# An antibody Fv against the ASC-1 transcription coactivator

The binder covered a largely acidic surface of the ASC-1 transcription coactivator, made up of the N-terminal strand of the sequence below, several other strands and a loop near the C-terminus. A few arginines and hydrophobic side chains lay among the carboxylates.

Target sequence: MTIHEIKLDRKWFDRVANGTKRVEIRRADRDYQIGDQLVMREYEITILADRYTEREVTVDVTHVLYNVPGLSADYVALSISNPRVDEPGESATTEGDSQ

Starting Fv: VH: QVQLVQSGAEVKKPGASVKVSCKASGYTFTRYAIHWVRQAPGQGLEWMGRIFPTDGDAKYAPRLQDRVTMTRDTSTSTVYMELSSLRSEDTAVYYCARLRRRRPNYWGQGTTVTVSS VL: DVVMTQSPLSLPVTLGQPASISCKSSQSLLQSDGKSKLNWFQQRPGQSPRRLIYEASNRDSGVPDRFSGSGSGTDFTLKISRVEAEDVGVYYCMQNLFLPLTFGQGTRLEIK

Folding the sequences together gives this model.
Amino acid sequence: MTIHEIKLDRKWFDRVANGTKRVEIRRADRDYQIGDQLVMREYEITILADRYTEREVTVDVTHVLYNVPGLSADYVALSISNPRVDEPGESATTEGDSQ
Amino acid sequence: QVQLVQSGAEVKKPGASVKVSCKASGYTFTRYAIHWVRQAPGQGLEWMGRIFPTDGDAKYAPRLQDRVTMTRDTSTSTVYMELSSLRSEDTAVYYCARLRRRRPNYWGQGTTVTVSS
Amino acid sequence: DVVMTQSPLSLPVTLGQPASISCKSSQSLLQSDGKSKLNWFQQRPGQSPRRLIYEASNRDSGVPDRFSGSGSGTDFTLKISRVEAEDVGVYYCMQNLFLPLTFGQGTRLEIK
Repeated sequence: MTIHEIKLDRKWFDRVANGTKRVEIRRADRDYQIGDQLVMREYEITILADRYTEREVTVDVTHVLYNVPGLSADYVALSISNPRVDEPGESATTEGDSQ
Repeated sequence: QVQLVQSGAEVKKPGASVKVSCKASGYTFTRYAIHWVRQAPGQGLEWMGRIFPTDGDAKYAPRLQDRVTMTRDTSTSTVYMELSSLRSEDTAVYYCARLRRRRPNYWGQGTTVTVSS
Repeated sequence: DVVMTQSPLSLPVTLGQPASISCKSSQSLLQSDGKSKLNWFQQRPGQSPRRLIYEASNRDSGVPDRFSGSGSGTDFTLKISRVEAEDVGVYYCMQNLFLPLTFGQGTRLEIK
């Protein structure tokens, strides 16, 4: 079982984190397997620079779909399970508003 | 300030079970995984598994999978590690730890479990 | 399981002198993000472990700059530029790319 650290575009982060986005489409540049974990680091592209926002969400891969009509042979569709959000550390900011 | 406080030392006979607690404070308990790592006397560190307190999902080291169970109680911000069918080689210090990949790690003080006849 | 092999297992050092510890993994720890998922821990006598280095070369907060990590893929090194009395203890490498997480056997650093 492999722990894959990958980028997640900021525009999708909240949807993965709240469970509404349950599929990841990825280039098959890694050997994704059922039971692997994805550690998805929120990433943004700005006029000034590309950067990580320091938010992360971890999901389990529950299915790997490949070689289907409409999906490029270079890509896989990953079904993902309930997300677990990891926030910036205590040295970076005050704890979330729920505190 | 983040703190992990473990239950006290245990002495057990072979074949018994032990359940060690780890109470978390100083952060939002459900946000980060808690790992368990043990260390036999004079020996190295062995990862036993980890639990996500959010939903209680746990993964265990294959060597221990048949004998270890990790649980949590969100109302008390406490995780538990239970090891059954104890053997003398299970004599060790058991640590809970909040391990993050790029942020500070925090470790409990350790719980000594002695298994002897 | 990924096997982590440290050398030496015992390392006597004179105060103020450098120390170097090797760690080798049975599989590459380099992921496609360009980061090697290798950590170094210190355990002082009677204490819980403390992480020193993550991703092969990044020092944790509060770790003195006399500690440095290097290497990529399968071969890694922890260096202490000038050993101090407080550095006595056991040092472990650990990989966090594959489950189960696995540690090296440990290197006991002693002052001679």

All structures and outcomes here reflect a prediction model's view of the interface, and none was measured in a lab. Binder residues carry H: for the heavy chain or L: for the light chain, and target residues have no prefix. Numbering is sequential along each chain and follows no antibody scheme. Each mutant was made from the parent sequence, meaning the best design up to that point.

## CDR-H3 and the acidic loop

The mutant H:R100F + L:N96V was far inferior to the starting design by the score. In CDR-H3, H:Arg100 had formed a salt bridge with Asp86 and a hydrogen bond to the Glu87 backbone, while L:Asn96 in CDR-L3 had only grazed Ile3. The mutant could not be placed reliably on the target. Phenylalanine can make neither of the arginine's bonds, although the effects of the two substitutions were not separated.

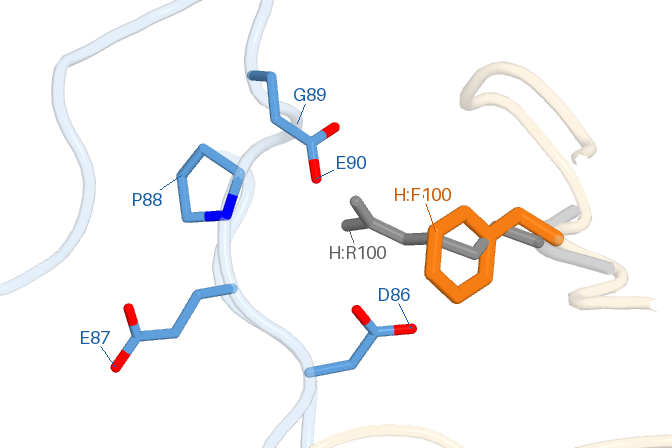
H:R100F laid onto the parent pose near Asp86 and Glu87, with the old side chain gray, the new one orange and target residues blue. The close-ups each come from a single predicted structure, whose polar contacts are dashed; only those that persist from model to model count as bonds in the text.

H:R100W + H:R102N also scored as far inferior. Besides the bonds of H:Arg100, it removed a CDR-H3 side chain that had bridged to Glu5 and Glu56 and rested against Arg41. No dependable pose emerged, plausibly because two positive charges had been taken away from an acidic surface.

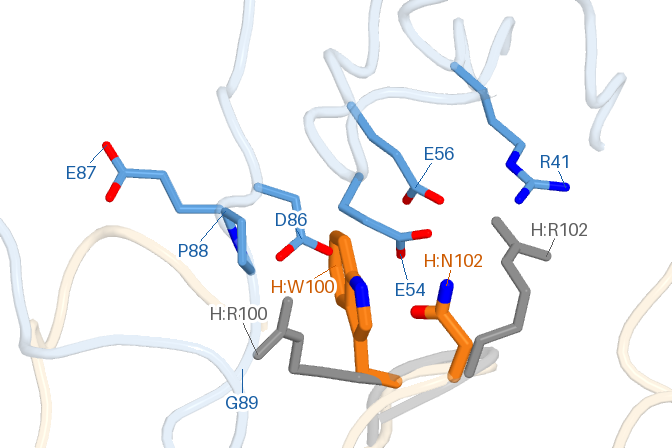
H:R100W + H:R102N overlaid on the parent pose, with Arg41, Glu56, Asp86 and Glu87.

By the score, the single substitution H:R100Y was far inferior to the parent sequence. This change alone left the binding geometry uncertain. Tyrosine can donate a hydrogen bond but has no charge to pair with Asp86. Since every mutant with an aromatic residue here fared badly, the position probably needed the charge and flexible reach of arginine.

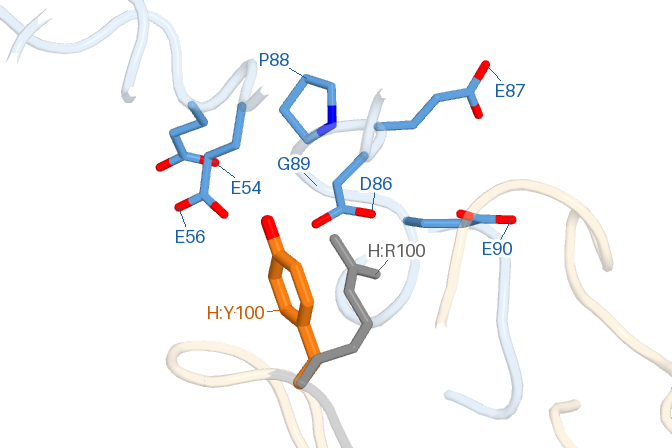
H:R100Y beside the target stretch from Asp86 to Glu90.

## CDR-H1 and CDR-L2

H:Y32A + L:N58K proved superior by the score and became the parent sequence. In CDR-H1, H:Tyr32 had lain against Asp86 and hydrogen-bonded to the Glu87 backbone, whereas alanine made no lasting contact. Neither asparagine nor lysine at L:58, in CDR-L2, engaged the target steadily.

Elsewhere, H:Arg100 gained a salt bridge to Glu90 and H:Thr54 settled against Arg84, though L:Lys35 approached the like-charged Arg41. Removing the ring may have let the acidic loop resettle, or the added lysine may have complemented the target's overall charge. Neither substitution could be credited alone.

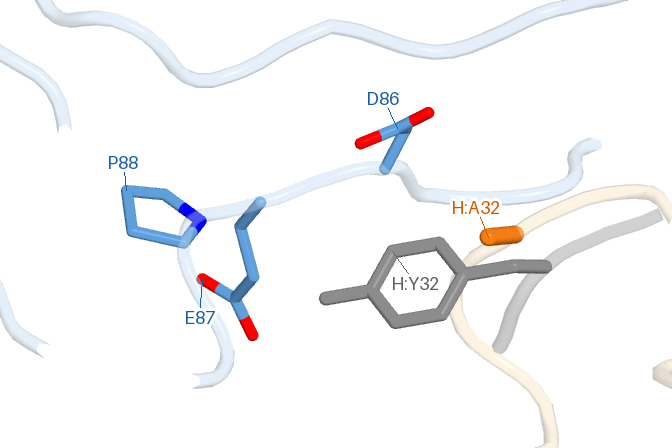
H:Y32A with Asp86, Glu87 and Pro88.

## The light chain along the N-terminal strand

With L:Q31H, the design was far inferior by the score. L:Gln31 in CDR-L1 had hydrogen-bonded to the backbone of Ile3 and Glu5 while packing against His4 and Arg30. Histidine engaged only Glu5, and the recently gained heavy-chain contacts with Arg84 and Glu90 disappeared. A rigid ring probably could not reproduce the way the glutamine amide presented both donor and acceptor to the strand.

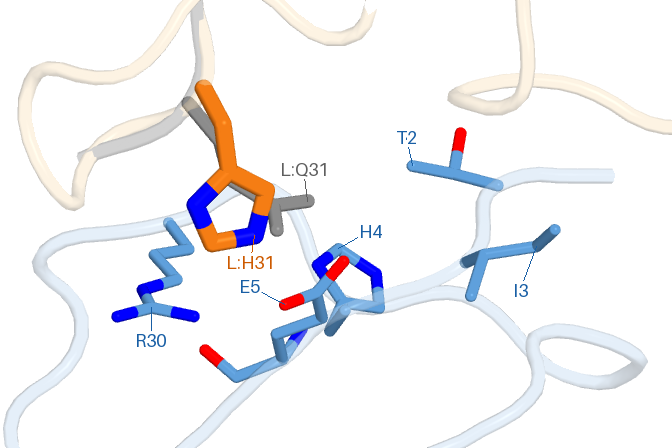
L:Q31H next to Ile3, His4, Glu5 and Arg30.

L:L97Y scored as inferior to the parent sequence. This CDR-L3 position kept its main-chain hydrogen bond with Ile3, and the tyrosine added packing on Thr2 and Ile3. However, the binder shifted, L:Gln31 lost its bond to Ile3, and heavy-chain packing on Glu87 and Arg84 was reduced. Accommodating the ring seemed to cost more than it provided.

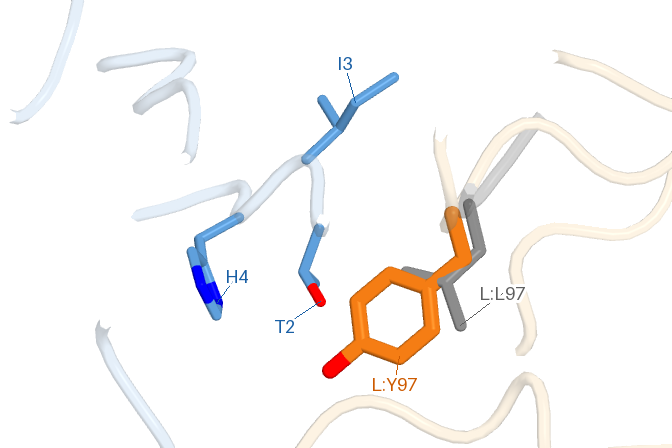
L:L97Y against Thr2, Ile3 and His4.

H:T30M + L:L97T was likewise inferior. Either residue at H:30, in CDR-H1, only brushed Val85, and L:Thr97 preserved the main-chain bond to Ile3. H:Arg101 gained a salt bridge to Glu5, but packing was lost between H:Thr54 and Arg84 and between L:Gln31 and His4. Contacts at the substituted sites did not explain the decline.

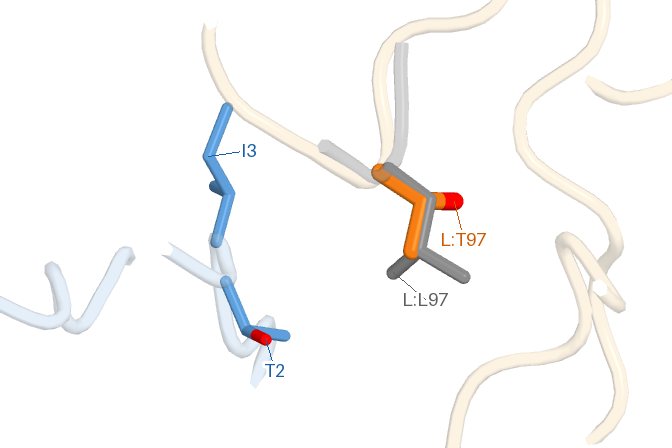
L:L97T with Thr2 and Ile3.

## Charged contacts across the strands

The score put H:R50Y + H:R102N down as far inferior. In CDR-H2, H:Tyr50 made a hydrogen bond to Gln37, which the arginine had scarcely reached. H:Asn102, however, lost the salt bridges to Glu5 and Glu56, and other CDR-H3 contacts with Val39 and Glu90 went too. H:Arg101 picked up a bridge to Glu5, evidently without compensating. The short, neutral asparagine was a plausible cause, but it was never tested alone.

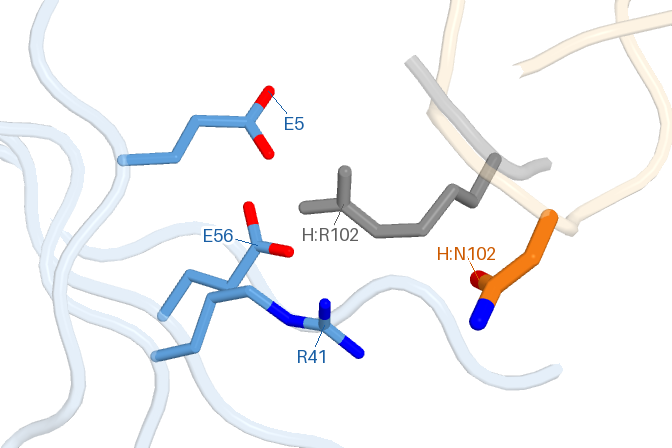
H:R102N among Glu5, Arg41 and Glu56.

H:R103K + L:K37Y was superior by the score, and both substitutions were carried forward. H:Arg103 in CDR-H3 had paired with the Glu54 side chain. Lysine instead bonded to the backbone of that residue and formed a salt bridge with Asp86. In CDR-L1, L:Tyr37 gave up the former lysine's salt bridge to Glu5 but still packed against it.

The surrounding network rearranged: H:Arg31 took over Glu90 from H:Arg98 and H:Arg100, H:Arg101 paired with Glu5, and H:Arg50 bonded to Gln37. The benefit may have come from this redistribution of partners, with the share of each substitution unknown.

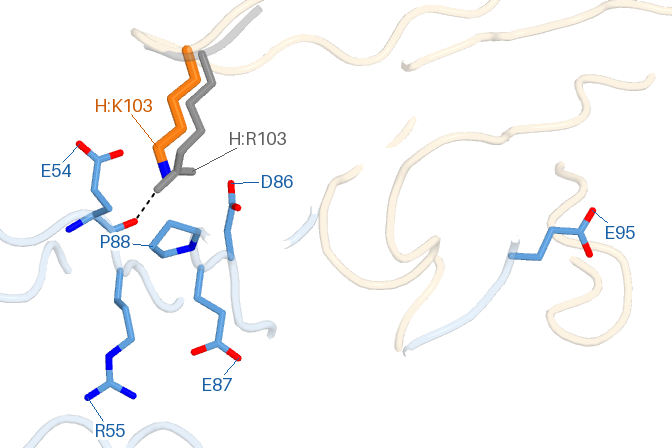
H:R103K with Glu54 and Asp86.

L:D33N came out about level by the score and was not kept. The CDR-L1 aspartate had formed a salt bridge with Arg30 while sitting close to the like-charged Glu5. Asparagine made only glancing contact with either. L:Gln31 and L:Tyr37 gained hydrogen bonds to the N-terminal strand, while H:Arg31 lost Glu90. Relief of repulsion and loss of attraction may have roughly cancelled.

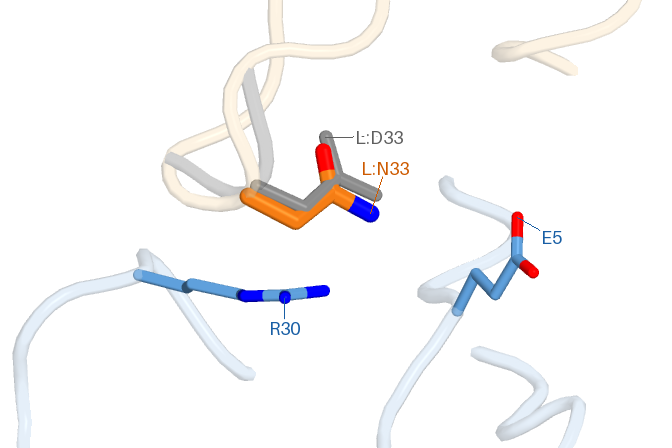
L:D33N near Glu5 and Arg30.

## CDR-H1 and CDR-H2 around Arg84 and Glu87

By the score, H:R31K was inferior. The CDR-H1 arginine had bridged to Glu87 and Glu90 and bonded to the Glu87 backbone, whereas lysine merely skimmed Val85 through Glu87. Charge alone was apparently insufficient, perhaps because a broad guanidinium group can span acceptors that a compact ammonium group cannot.

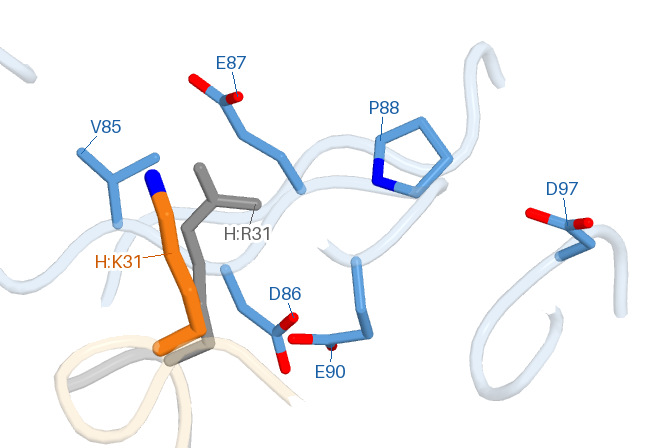
H:R31K alongside Val85, Asp86, Glu87 and Glu90.

H:F52L gave a mutant that was far inferior by the score. H:Phe52 in CDR-H2 had packed against Thr58 and Arg84, and with leucine the complex had no well-defined arrangement. Leucine is still hydrophobic, but it lacks the flat aromatic face that probably suited the target arginine.

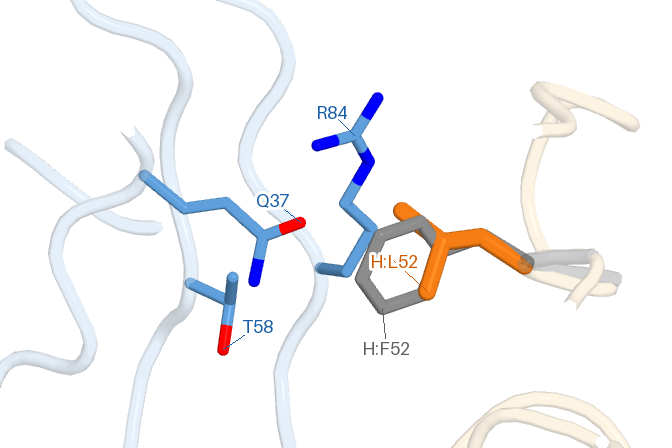
H:F52L superimposed on the parent pose, with Gln37, Thr58 and Arg84.

H:T28V + H:F52M was far inferior as well. Valine removed the CDR-H1 hydroxyl at a position that had hydrogen-bonded to Glu90, and methionine replaced the ring beside Thr58 and Arg84. The resulting pose was too uncertain to interpret. The outcome fitted a need for the ring, although H:T28V may have contributed.

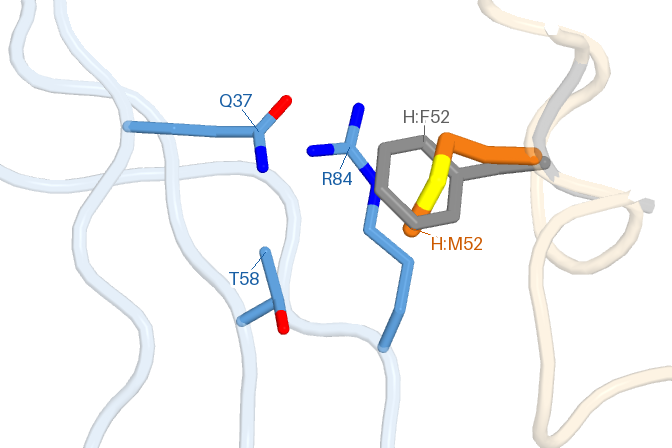
H:F52M laid onto the parent pose near Gln37, Thr58 and Arg84.

## The Thr2 and Arg84 regions

L:L97K was inferior to the parent sequence by the score. Like leucine in that parent, lysine packed on Thr2 and held the main-chain bond to Ile3, and L:Gln31 even gained contacts with Ile3 and Arg30. The contacts did not account for the result, though partly burying a charge may have carried a cost.

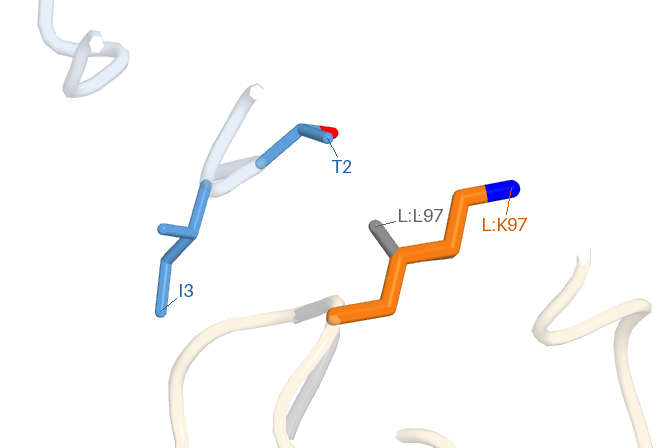
L:L97K beside Thr2 and Ile3.

The pair H:R31G + H:F52L scored as far inferior. It removed both the salt bridges from H:Arg31 to Glu87 and Glu90 and the aromatic packing on Thr58 and Arg84, and no reliable placement was found. H:F52L had already done comparable damage alone, so the effect of the glycine could not be judged.

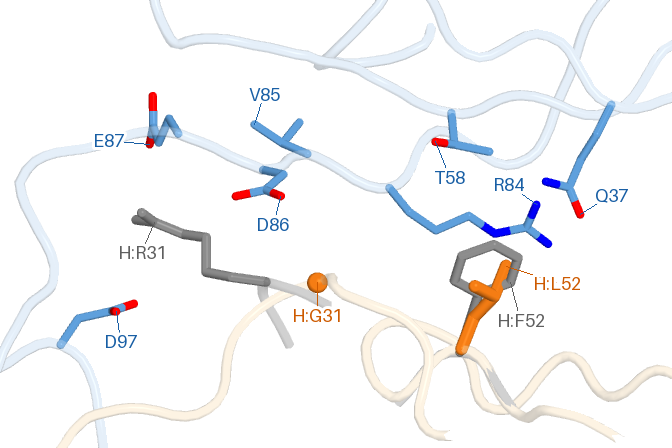
H:R31G + H:F52L overlaid on the parent pose, with Thr58, Arg84 and Glu87.

L:L97M was superior by the score and entered the parent sequence. Methionine made the same contacts with Thr2 and Ile3 as leucine. Nearby, L:Gln31 regained the Ile3 backbone and His4, and H:Arg101 packed on Glu5. L:Asp33 lost both its repulsion with Glu5 and its bridge to Arg30, and L:Lys35 lost a bridge to Glu5.

The bond from L:Gln31 to Ile3 had also returned in the lysine mutant, so it could not be the whole explanation. A flexible, uncharged chain may simply have fitted better than branched leucine or threonine, bulky tyrosine or charged lysine.

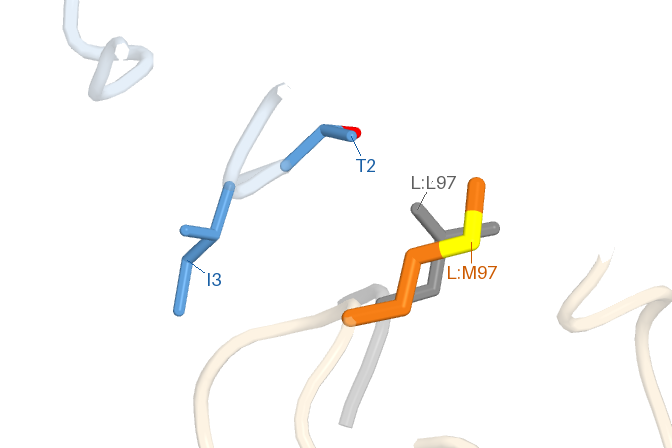
L:L97M next to Thr2 and Ile3.

With H:T54Y, the mutant was far inferior by the score. The CDR-H2 threonine had rested on Arg84, but tyrosine only grazed Pro83. The binder moved, separating H:Arg50 from Gln37, H:Phe52 from Thr58 and H:Lys103 from Asp86. The site probably had too little room for a large ring.

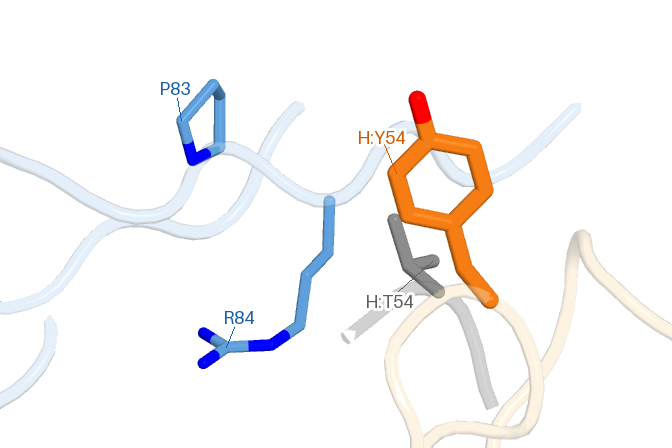
H:T54Y with Pro83 and Arg84.

## CDR-L1 at Glu5

L:Y37L scored as far inferior to the parent sequence. Tyrosine had packed against Glu5, whereas leucine made no persistent target contact, and L:Gln31 lost interactions with Ile3, His4 and Arg30. Both lysine and tyrosine had reached Glu5 from this position, suggesting that a long side chain with a polar tip helped hold CDR-L1 against the strand.

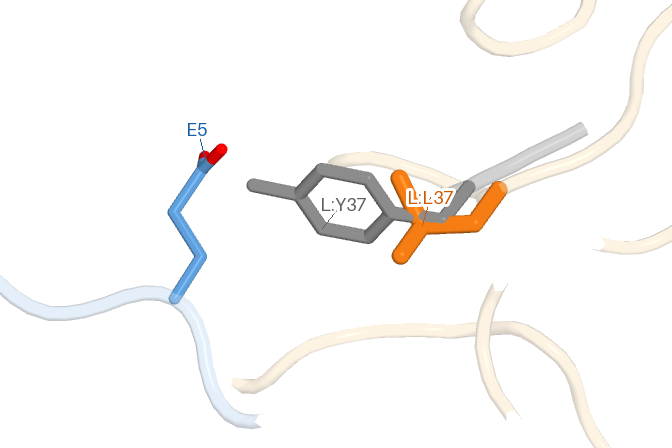
L:Y37L near Glu5.

## The whole interface

The best design was the one produced by L:L97M. It carried H:Y32A + H:R103K + L:K37Y + L:N58K + L:L97M, was far superior to the start by the score, and had a confidently predicted interface.

Final Fv: VH: QVQLVQSGAEVKKPGASVKVSCKASGYTFTRAAIHWVRQAPGQGLEWMGRIFPTDGDAKYAPRLQDRVTMTRDTSTSTVYMELSSLRSEDTAVYYCARLRRRKPNYWGQGTTVTVSS VL: DVVMTQSPLSLPVTLGQPASISCKSSQSLLQSDGKSYLNWFQQRPGQSPRRLIYEASKRDSGVPDRFSGSGSGTDFTLKISRVEAEDVGVYYCMQNMFLPLTFGQGTRLEIK

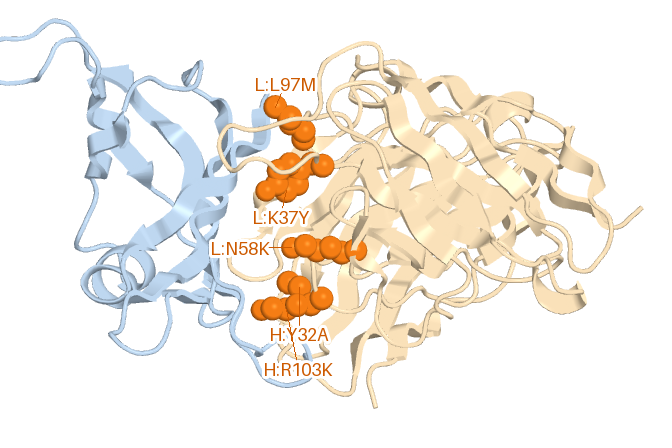
The final complex, with the target pale blue, the binder pale orange and side chains that differ from the start as orange spheres.

Against the target's acidic residues, the predictions favored long, basic side chains in CDR-H3. H:Arg100 paired with Asp86 and Glu90, H:Arg101 with Glu5, H:Arg102 with Glu5 and Glu56, and H:Lys103 with Asp86. At H:31, beside Glu87, arginine was preferred to lysine. Around Arg84, the favored arrangement combined the aromatic H:Phe52 and the small H:Thr54 with salt bridges from H:Asp55 and H:Asp57, which were never varied.

Along the N-terminal strand, the predictions favored backbone recognition supported by close packing. This meant the amide of L:Gln31, main-chain bonds from L:Met97 and L:Leu99, a flexible nonpolar side chain at L:97, and a residue such as tyrosine at L:37 that could reach Glu5. The charge of L:Asp33 appeared dispensable. H:Ala32, L:Lys58, H:Lys103 and L:Tyr37 arrived in pairs, so their individual advantages over the starting residues remained unresolved.

For predicted binding, the changes to avoid were aromatics at H:100, aliphatic replacements for H:Phe52, tyrosine at H:54 or L:97, lysine at L:97, histidine at L:31, leucine at L:37 and, less certainly, asparagine at H:102. Preserving only the charge or hydrophobicity of a side chain was often insufficient, because the modelled interface also depended on its shape and reach.